The starting design is a 124-residue nanobody, modelled against a DUF4377 domain-containing protein from Seamonhaeicola. It sits mainly on the target's beta strands and touches them with all three of its binding loops, the CDRs. Every structure and binding outcome here comes from computation, not experiment.

Target sequence: MKALYLIVLFFGIVSNNNADQNTETVKAIFDFHDDGTFYFIDSADENETYTFLKADENAFKTYDLTDSKYEGKVFNITYRVETEKDDFDEDYDVWIIIKLDMVK

Starting nanobody: QVQLQESGGGLVQAGGSLRLSCATSTHISRFETMAWFRQAPGKEREFVAVLRLPRDRTDYANSVKNRFTISRDNAKNTVYLQMNSLKPEDTAVYYCAASRPGRTSTNPEYYDNWGQGTQVTVSS

Backbone model:
């Protein structure tokens, strides 16, 4: 039975090979790091904030945001959002840094 | 499921004061942002005050700045809105809102958790 392979490959390739389909980019000012959480302010609207609870293994390869010297610097932040369970078995969204590109 | 419950609303004369409370069913530290919104009859829900954790940064709508103060008491899992120098235009239903870490704003669409509201009526 090989027909399912062709159908699964078609939908699987579209779904699995488009890792960037759930990725977004925001331009924001690095505010501070606290206990593994990274806080940003939107570069155009100080009332908009972005908080990332995690970063991918290679996200800090160029700019390690645990270093306070990057506070106040503007980044293009590529990120994804995953749903996780907390300690009380409740769903919550986790914003995860994938890549950082410093602006200027 | 997280629950928010407002209290402290009522009728007050212009120039008076009220303190609203928002009790949470969980530790406040689970949230990044606690806020107050209000809605007067025939108007859209509008931002009043925000408290951003962990540094307790605050901001206020221009119409309430220097009259209202947002604060918290972690031991009581409670957020407060102290409202001084009340005016008839402050008459509204006041809502407590909270959001987990992520994207936050003065836009009510970014808040996942809402109280049922408490009526504040300011008479002239």
């Amino acid at each position: 039975m090989k027909a399912l392979y062709l159908i699964v490959l078609f939908f699987g390739i579209v779904s699995n090979n488009n890792a960037d389909q759930n990725t977004e980019t925001v331009k924001a000012i690095f505010d501070f790091h606290d206990d593994g959480t990274f806080y940003f302010i939107d570069s155009a609207d100080e009332n908009e904030t972005y908080t990332f609870l995690k970063a991918d293994e290679n996200a800090f390869k160029t700019y390690d945001l645990t270093d306070s010297k990057y506070e106040g610097k503007v980044f293009n932040i590529t990120y994804r959002v995953e749903t996780e369970k907390d300690d009380f078995d409740e769903d919550y969204d986790v914003w995860i840094i994938i890549k950082l590109d410093m602006v200027k | 499921q997280v629950q928010l419950q407002e209290s402290g609303g009522g009728l007050v004369q212009a120039g008076g004061s009220l303190r609203l409370s928002c009790a949470t069913s969980t530790h406040i530290s689970r949230f990044e942002t606690m806020a107050w919104f209000r809605q007067a009859p025939g108007k859209e829900r509008e931002f009043v005050a925000v408290l951003r954790l962990p540094r307790d940064r605050t901001d206020y709508a221009n119409s309430v700045k220097n009259r209202f103060t947002i604060s918290r008491d972690n031991a009581k899992n409670t957020v407060y809105l102290q409202m001084n120098s009340l005016k008839p235009e402050d008459t509204a239903v006041y809502y407590c809102a909270a959001s987990r870490p992520g994207r936050t704003s003065t836009n009510p669409e970014y808040y996942d958790n809402w109280g049922q509201g408490t009526q504040v009526t300011v008479s002239s």

Numbering runs sequentially along each chain instead of following an antibody scheme, and residues are the binder's unless marked as the target's.

In CDR3, G102 and T104 form backbone-to-backbone hydrogen bonds with target T51 and T49, much as neighbouring strands do. Between them, R103 makes a salt bridge to target E48 and lies against target Y50 and W95. CDR2 sets P54 on the rings of target F32 and Y39 and pairs R57 with target D31. From CDR1, E32 reaches target T51, while R30 joins R100 of CDR3 at target D86.

Trial 1: What does Y111F do to predicted binding?

Result: It strengthens it. The replacement removes a hydroxyl from a CDR3 ring. Neither tyrosine nor phenylalanine has a steady contact with the target here, so the contacts don't explain the gain. Y111F is carried forward as the running best.

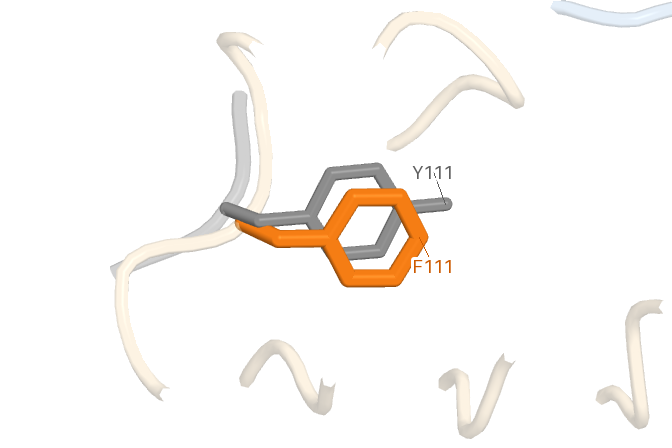
Y111F, with the old side chain gray and the new one orange; target residues, blue in close-ups, are too distant to appear here. In every panel, a dashed line is a polar contact in that particular model; some don't hold up in repeat predictions, and the text doesn't count them.

Trial 2: Does R103W hurt binding?

Result: Yes, predicted binding suffers. Tryptophan at this CDR3 position still meets target Y50 and W95, and adds contacts with target K2, Y5 and L9, while binder Y110 also reaches target K2. However, the salt bridge to target E48 becomes a hydrogen bond. The charge pair is probably worth more than the added surface, and R103 stays.

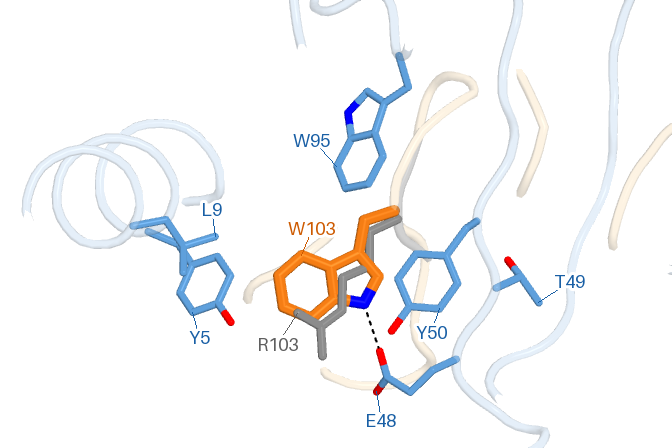
R103W among target Y5, L9, E48, Y50 and W95.

Trial 3: Would you expect P101F with Y110H to loosen the binder's hold?

Result: Yes, the modelled hold is far looser. Both sit in CDR3. Phenylalanine keeps proline's contacts with target T51 and L53 and extends to target T37 and Y39, while histidine loses tyrosine's faint touch on target E48. Elsewhere, P54 gains target D34 and R30 loses its salt bridge to target D86. Losing proline's rigidity may unsettle the loop, but the two effects can't be separated. Neither replacement is kept.

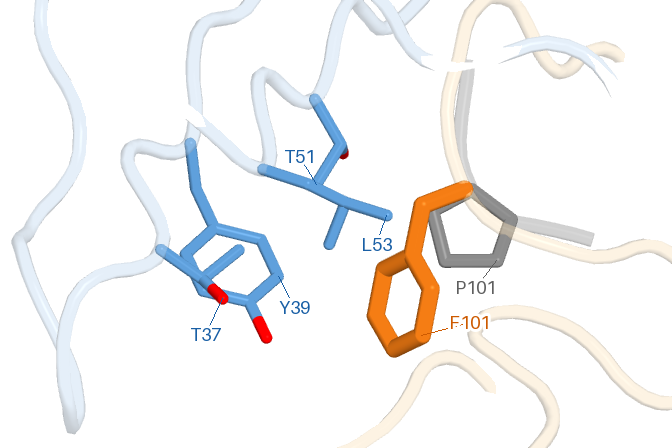
P101F beside target T37, Y39, T51 and L53.

Trial 4: Does E32R with G102R match, exceed or fall short of the running best?

Result: Its predicted binding falls short. In CDR1, R32 still hydrogen-bonds to target T51 but now leans on target Y39. In CDR3, R102 keeps the backbone bond to target T51 and adds contact with target W95. Framework V2 also meets target F88. A longer list of contacts need not mean a better fit, and the pair is dropped.

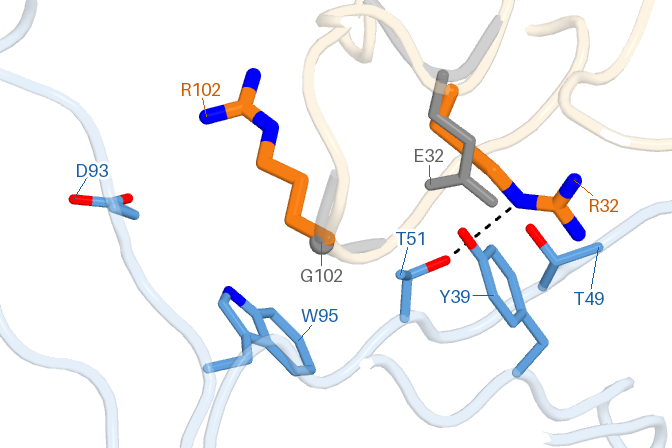
G102R and E32R with target Y39, T49, T51, D93 and W95.

Trial 5: Would a variant carrying P101A and G102N lose grip on the target?

Result: Yes, its predicted grip is far weaker. The original CDR3 pair rests on target T51 and L53 and bonds to the backbone of target T51. The variant can't be placed reliably, so its contacts are unknown. Rigid proline followed by flexible glycine may permit a loop shape that alanine and asparagine don't. Both originals stay.

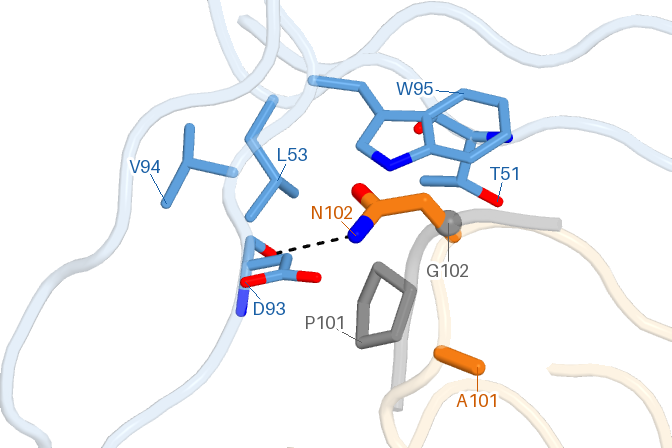
G102N and P101A near target T51, L53, D93, V94 and W95.

Trial 6: Does R55N make this a weaker binder?

Result: Yes, it is predicted to be weaker. Both side chains at this CDR2 position touch target F32, so the contacts offer no clear reason. Arginine's length, or its charge on an acidic target, may be useful. R55 remains.

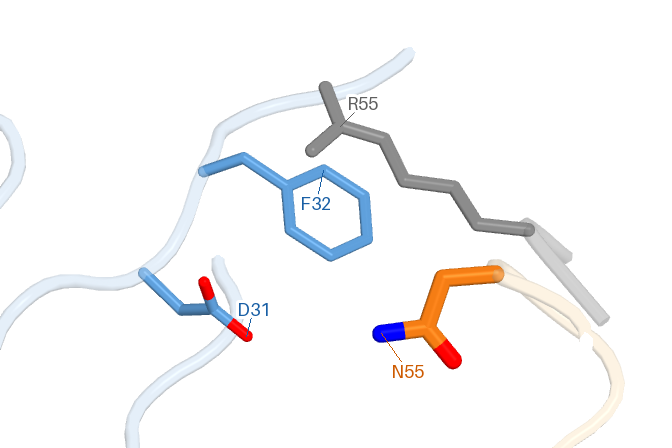
R55N next to target D31 and F32.

Trial 7: What does P54S do to binding?

Result: It weakens predicted binding. This CDR2 proline lies against both target F32 and Y39, whereas serine reaches only the tyrosine. E32 also loses its hydrogen bond to target T51. Proline's nonpolar ring probably suits the aromatic patch better than a small polar group does, and P54 is retained.

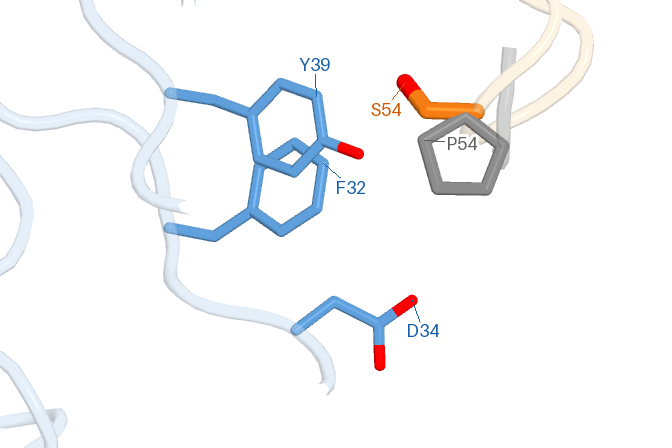
P54S with target F32, D34 and Y39.

Trial 8: Do R103F and T104L together hurt binding?

Result: Yes, the prediction worsens. In CDR3, phenylalanine touches target E48, Y50 and W95 but cannot form arginine's salt bridge. Leucine keeps the backbone bond to target T49 and gives up threonine's additional hydrogen bond. Either could matter, though the lost charge pair echoes trial 2. The pair is discarded.

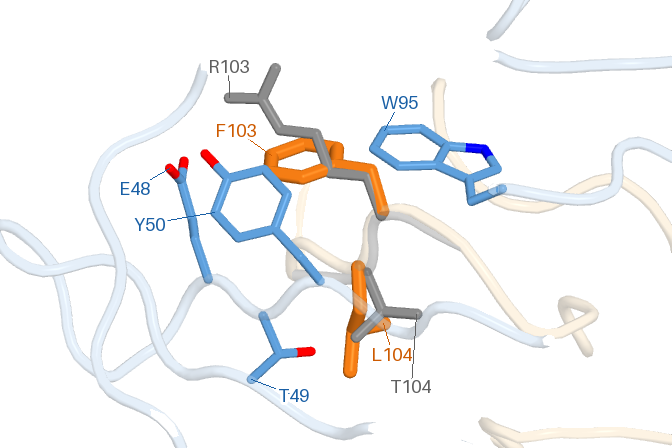
R103F and T104L against target E48, T49, Y50 and W95.

Trial 9: Would you expect E32D with T104S to loosen the hold?

Result: No, the modelled hold tightens. Each side chain loses one carbon. In CDR1, D32 still touches and hydrogen-bonds to target T51, while in CDR3, S104 keeps only the backbone bond to target T49. R100 gains packing against target D86 as R30 loses its salt bridge there. Smaller residues may fit more easily along this strand, though neither can take sole credit. Both join Y111F in the running best.

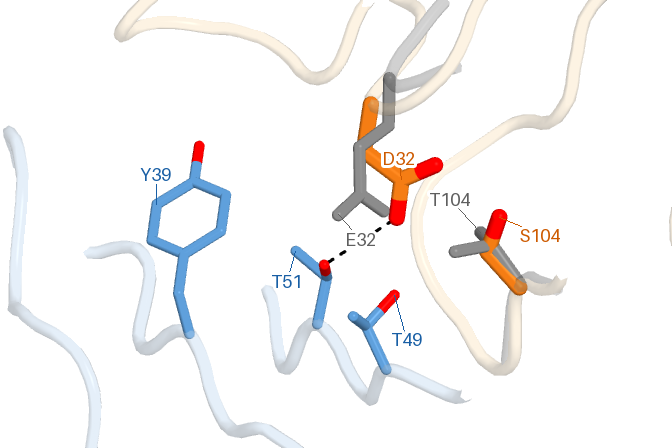
T104S and E32D beside target Y39, T49 and T51.

Trial 10: Does T106I match, exceed or fall short of the running best?

Result: It roughly matches it in predicted binding. Threonine in CDR3 only grazes target N47, and isoleucine makes fuller contact. Meanwhile D32 and R100 lose their packing against target T51 and D86, respectively. These shifts may cancel out, and T106 stays.

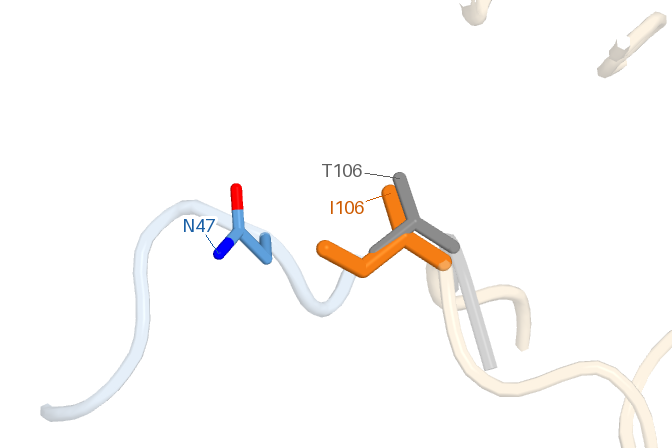
T106I next to target N47.

Trial 11: Would an N107P variant lose grip on the target?

Result: No, its predicted grip tightens. Neither residue at this CDR3 position has a lasting target contact. Nearby, though, S105 gains a hydrogen bond to the backbone of target N47, while R100 loses packing against target D86. Proline restricts the backbone and may hold the loop in a useful shape. N107P joins the running best.

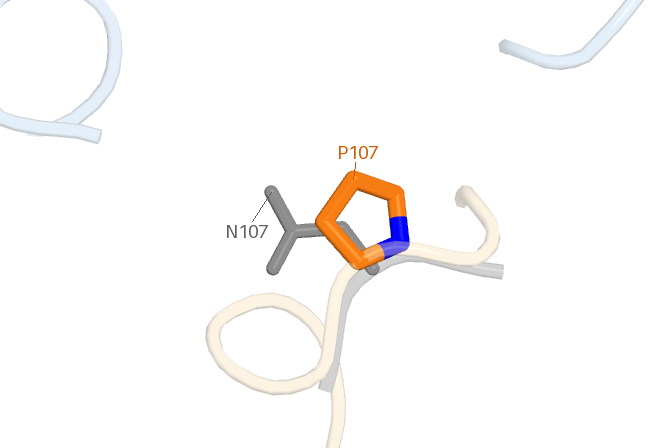
N107P, with no target residue near enough to draw.

Trial 12: Does Y110E make this a weaker binder?

Result: Yes, it is predicted to be far weaker. This CDR3 tyrosine only brushes target E48, and glutamate finds no steady partner. S105 loses its bond to target N47 and D32 its packing against target T51, although R52 gains packing against target T49. Direct contacts hardly explain so large a drop. The ring may support the loop, and a negative charge may be unwelcome near target E48. Y110 is kept.

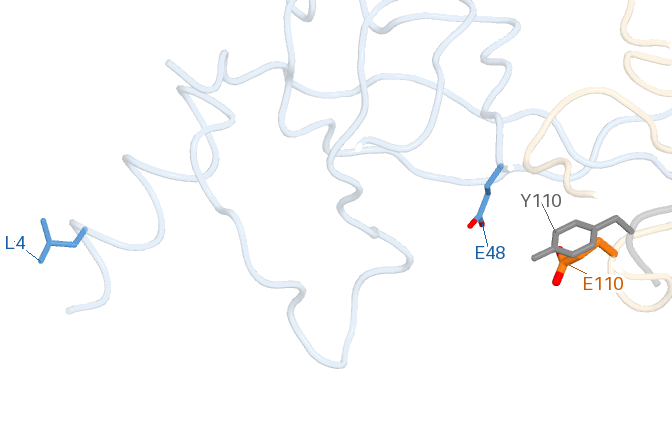
Y110E near target L4 and E48.

Trial 13: What does S105K do to binding?

Result: It weakens computed binding. Lysine trades this CDR3 serine's hydrogen bond to the backbone of target N47 for contact with target E48, without forming a salt bridge. R52 again settles against target T49. A short hydroxyl seems better suited to this spot than a long, charged chain, and S105 remains.

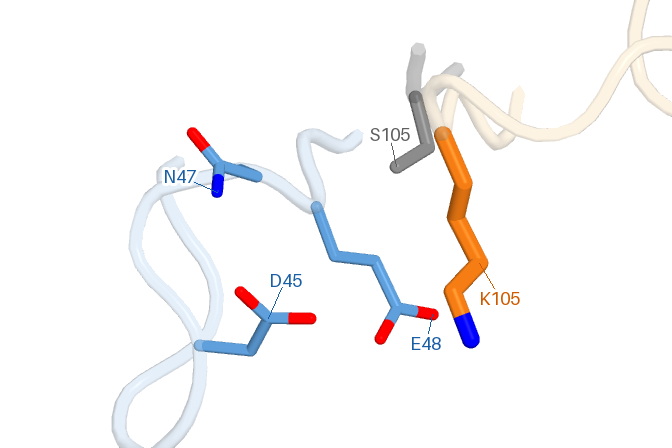
S105K with target D45, N47 and E48.

Trial 14: Does R30F hurt binding?

Result: No, predicted binding is essentially unchanged. In the running best, this CDR1 arginine forms salt bridges with target D86 and D87, whereas phenylalanine simply rests against target D86. Charges must shed water to pair up, which may leave these particular bridges with little net value. R30 stays.

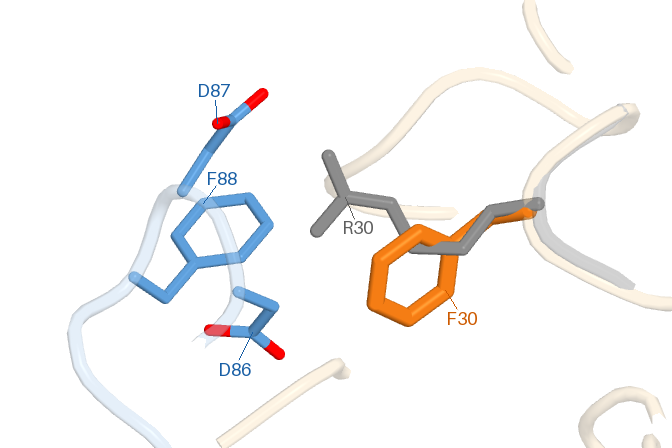
R30F beside target D86, D87 and F88.

Trial 15: Would you expect R55Y with R100A to loosen the hold?

Result: Yes, the modelled hold loosens. Tyrosine in CDR2 preserves the contact with target F32. Alanine in CDR3 loses both the salt bridge to target D86 and the contact with target Y92. That makes R100A a natural suspect, but R55N did worse while keeping its contact, so either could contribute. Both arginines stay.

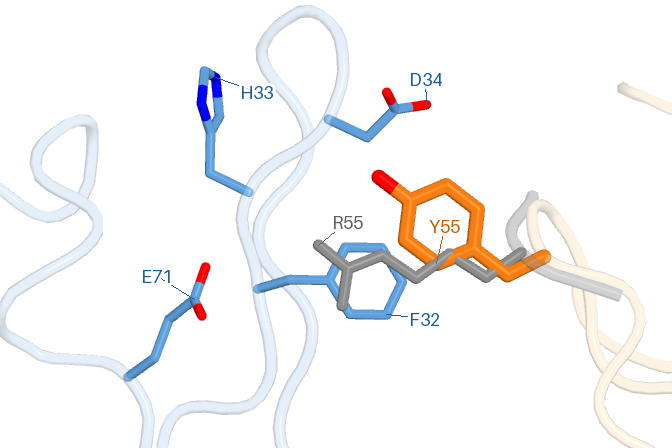
R55Y among target F32, H33, D34 and E71.

Trial 16: Does D32G match, exceed or fall short of the running best?

Result: It falls short in predicted binding. Without a side chain, this CDR1 position neither touches nor hydrogen-bonds to target T51. S105 also loses its bond to target N47, suggesting that aspartate helps seat the wider interface. D32 is retained.

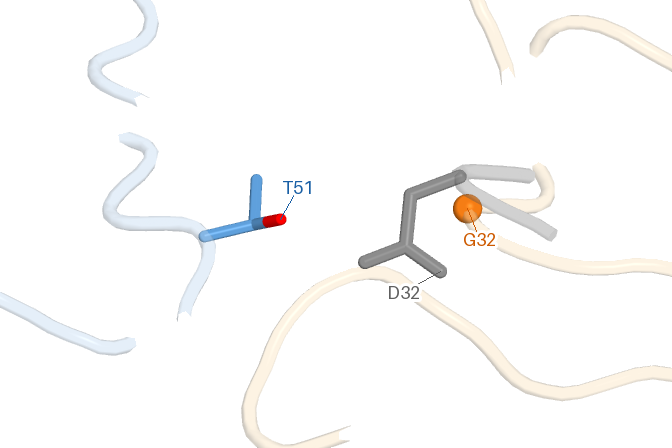
D32G next to target T51.

Trial 17: Would G102N on its own cost the binder grip?

Result: Yes, its predicted grip loosens greatly. Asparagine keeps this CDR3 position's backbone bond to target T51 and adds contact with target W95, while D32 loses packing against target T51. A side chain here may crowd the interface or strain the loop. This replacement is thus damaging even without P101A, its partner in trial 5, and it is dropped.

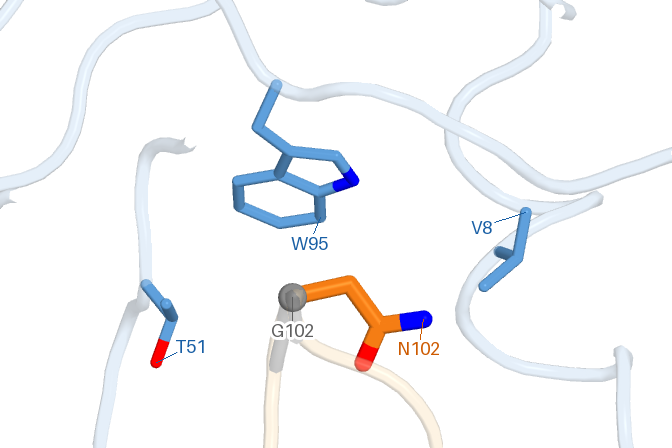
G102N with target V8, T51 and W95.

Trial 18: Does G102M make this a weaker binder?

Result: Yes, it is predicted to be far weaker. Glycine bonds CDR3 to the backbone of target T51, but the methionine variant has no trustworthy placement from which to read contacts. With both polar and nonpolar replacements faring badly, glycine's small size or backbone freedom is probably what counts. G102 stays.

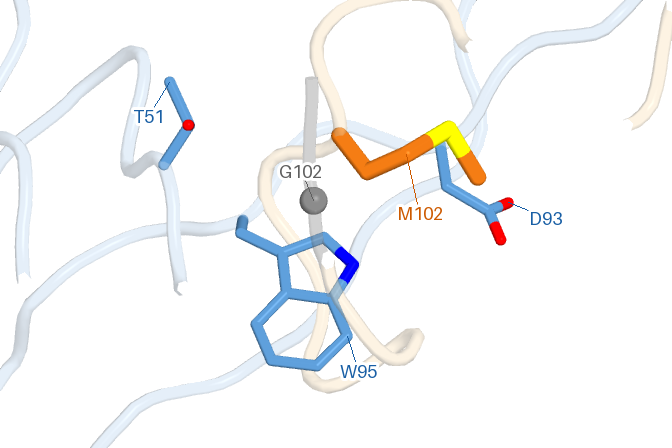
G102M laid onto the earlier design's pose, with target T51, D93 and W95.

The overall best design carries E32D, T104S, N107P and Y111F. It is predicted to bind far better than the start, and its interface is modelled with confidence.

Final nanobody: QVQLQESGGGLVQAGGSLRLSCATSTHISRFDTMAWFRQAPGKEREFVAVLRLPRDRTDYANSVKNRFTISRDNAKNTVYLQMNSLKPEDTAVYYCAASRPGRSSTPPEYFDNWGQGTQVTVSS

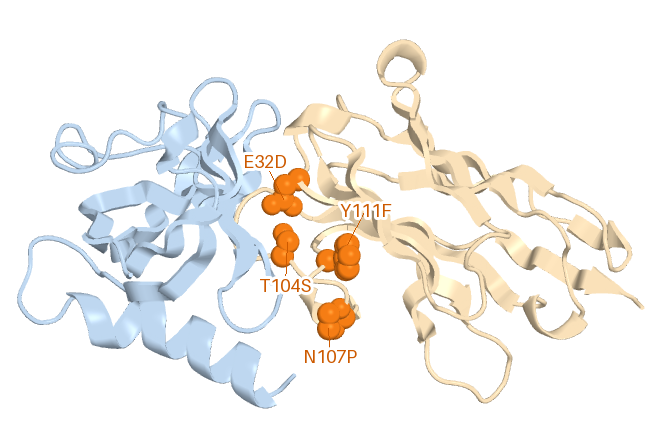
The whole final complex, with the target pale blue, the binder pale orange and the side chains that differ from the start as orange spheres.

So what does this target want from a binder? The predictions favor a CDR3 that pairs its backbone with target T49 and T51, using glycine at 102. They favor arginine at 103, which can both cover target Y50 and W95 and meet the charge of target E48. Short polar residues suit the surrounding positions: D32 and S104, which succeed as a pair, and S105 at target N47. Away from direct contact, proline at 107 and phenylalanine at 111 help, and tyrosine at 110 is worth keeping, perhaps because all three shape the loop.

In CDR2, the predictions favor P54 and R55 against the aromatic patch around target F32. P101 on target T51 and L53, and R100 on target D86 and Y92, also look worth preserving, though each is replaced only alongside another residue. R52 and R57 supply polar contacts that go untested, while positions 30 and 106 each tolerate a hydrophobic replacement without gain.

Above all, the predictions argue against a side chain at 102 or glutamate at 110. They also disfavor an aromatic ring in place of the charge at 103, glycine at 32, serine at 54, asparagine at 55 and lysine at 105. On this target, modelled binding improves with small adjustments around the existing backbone pairing, and none of the bulkier variants tried improves it.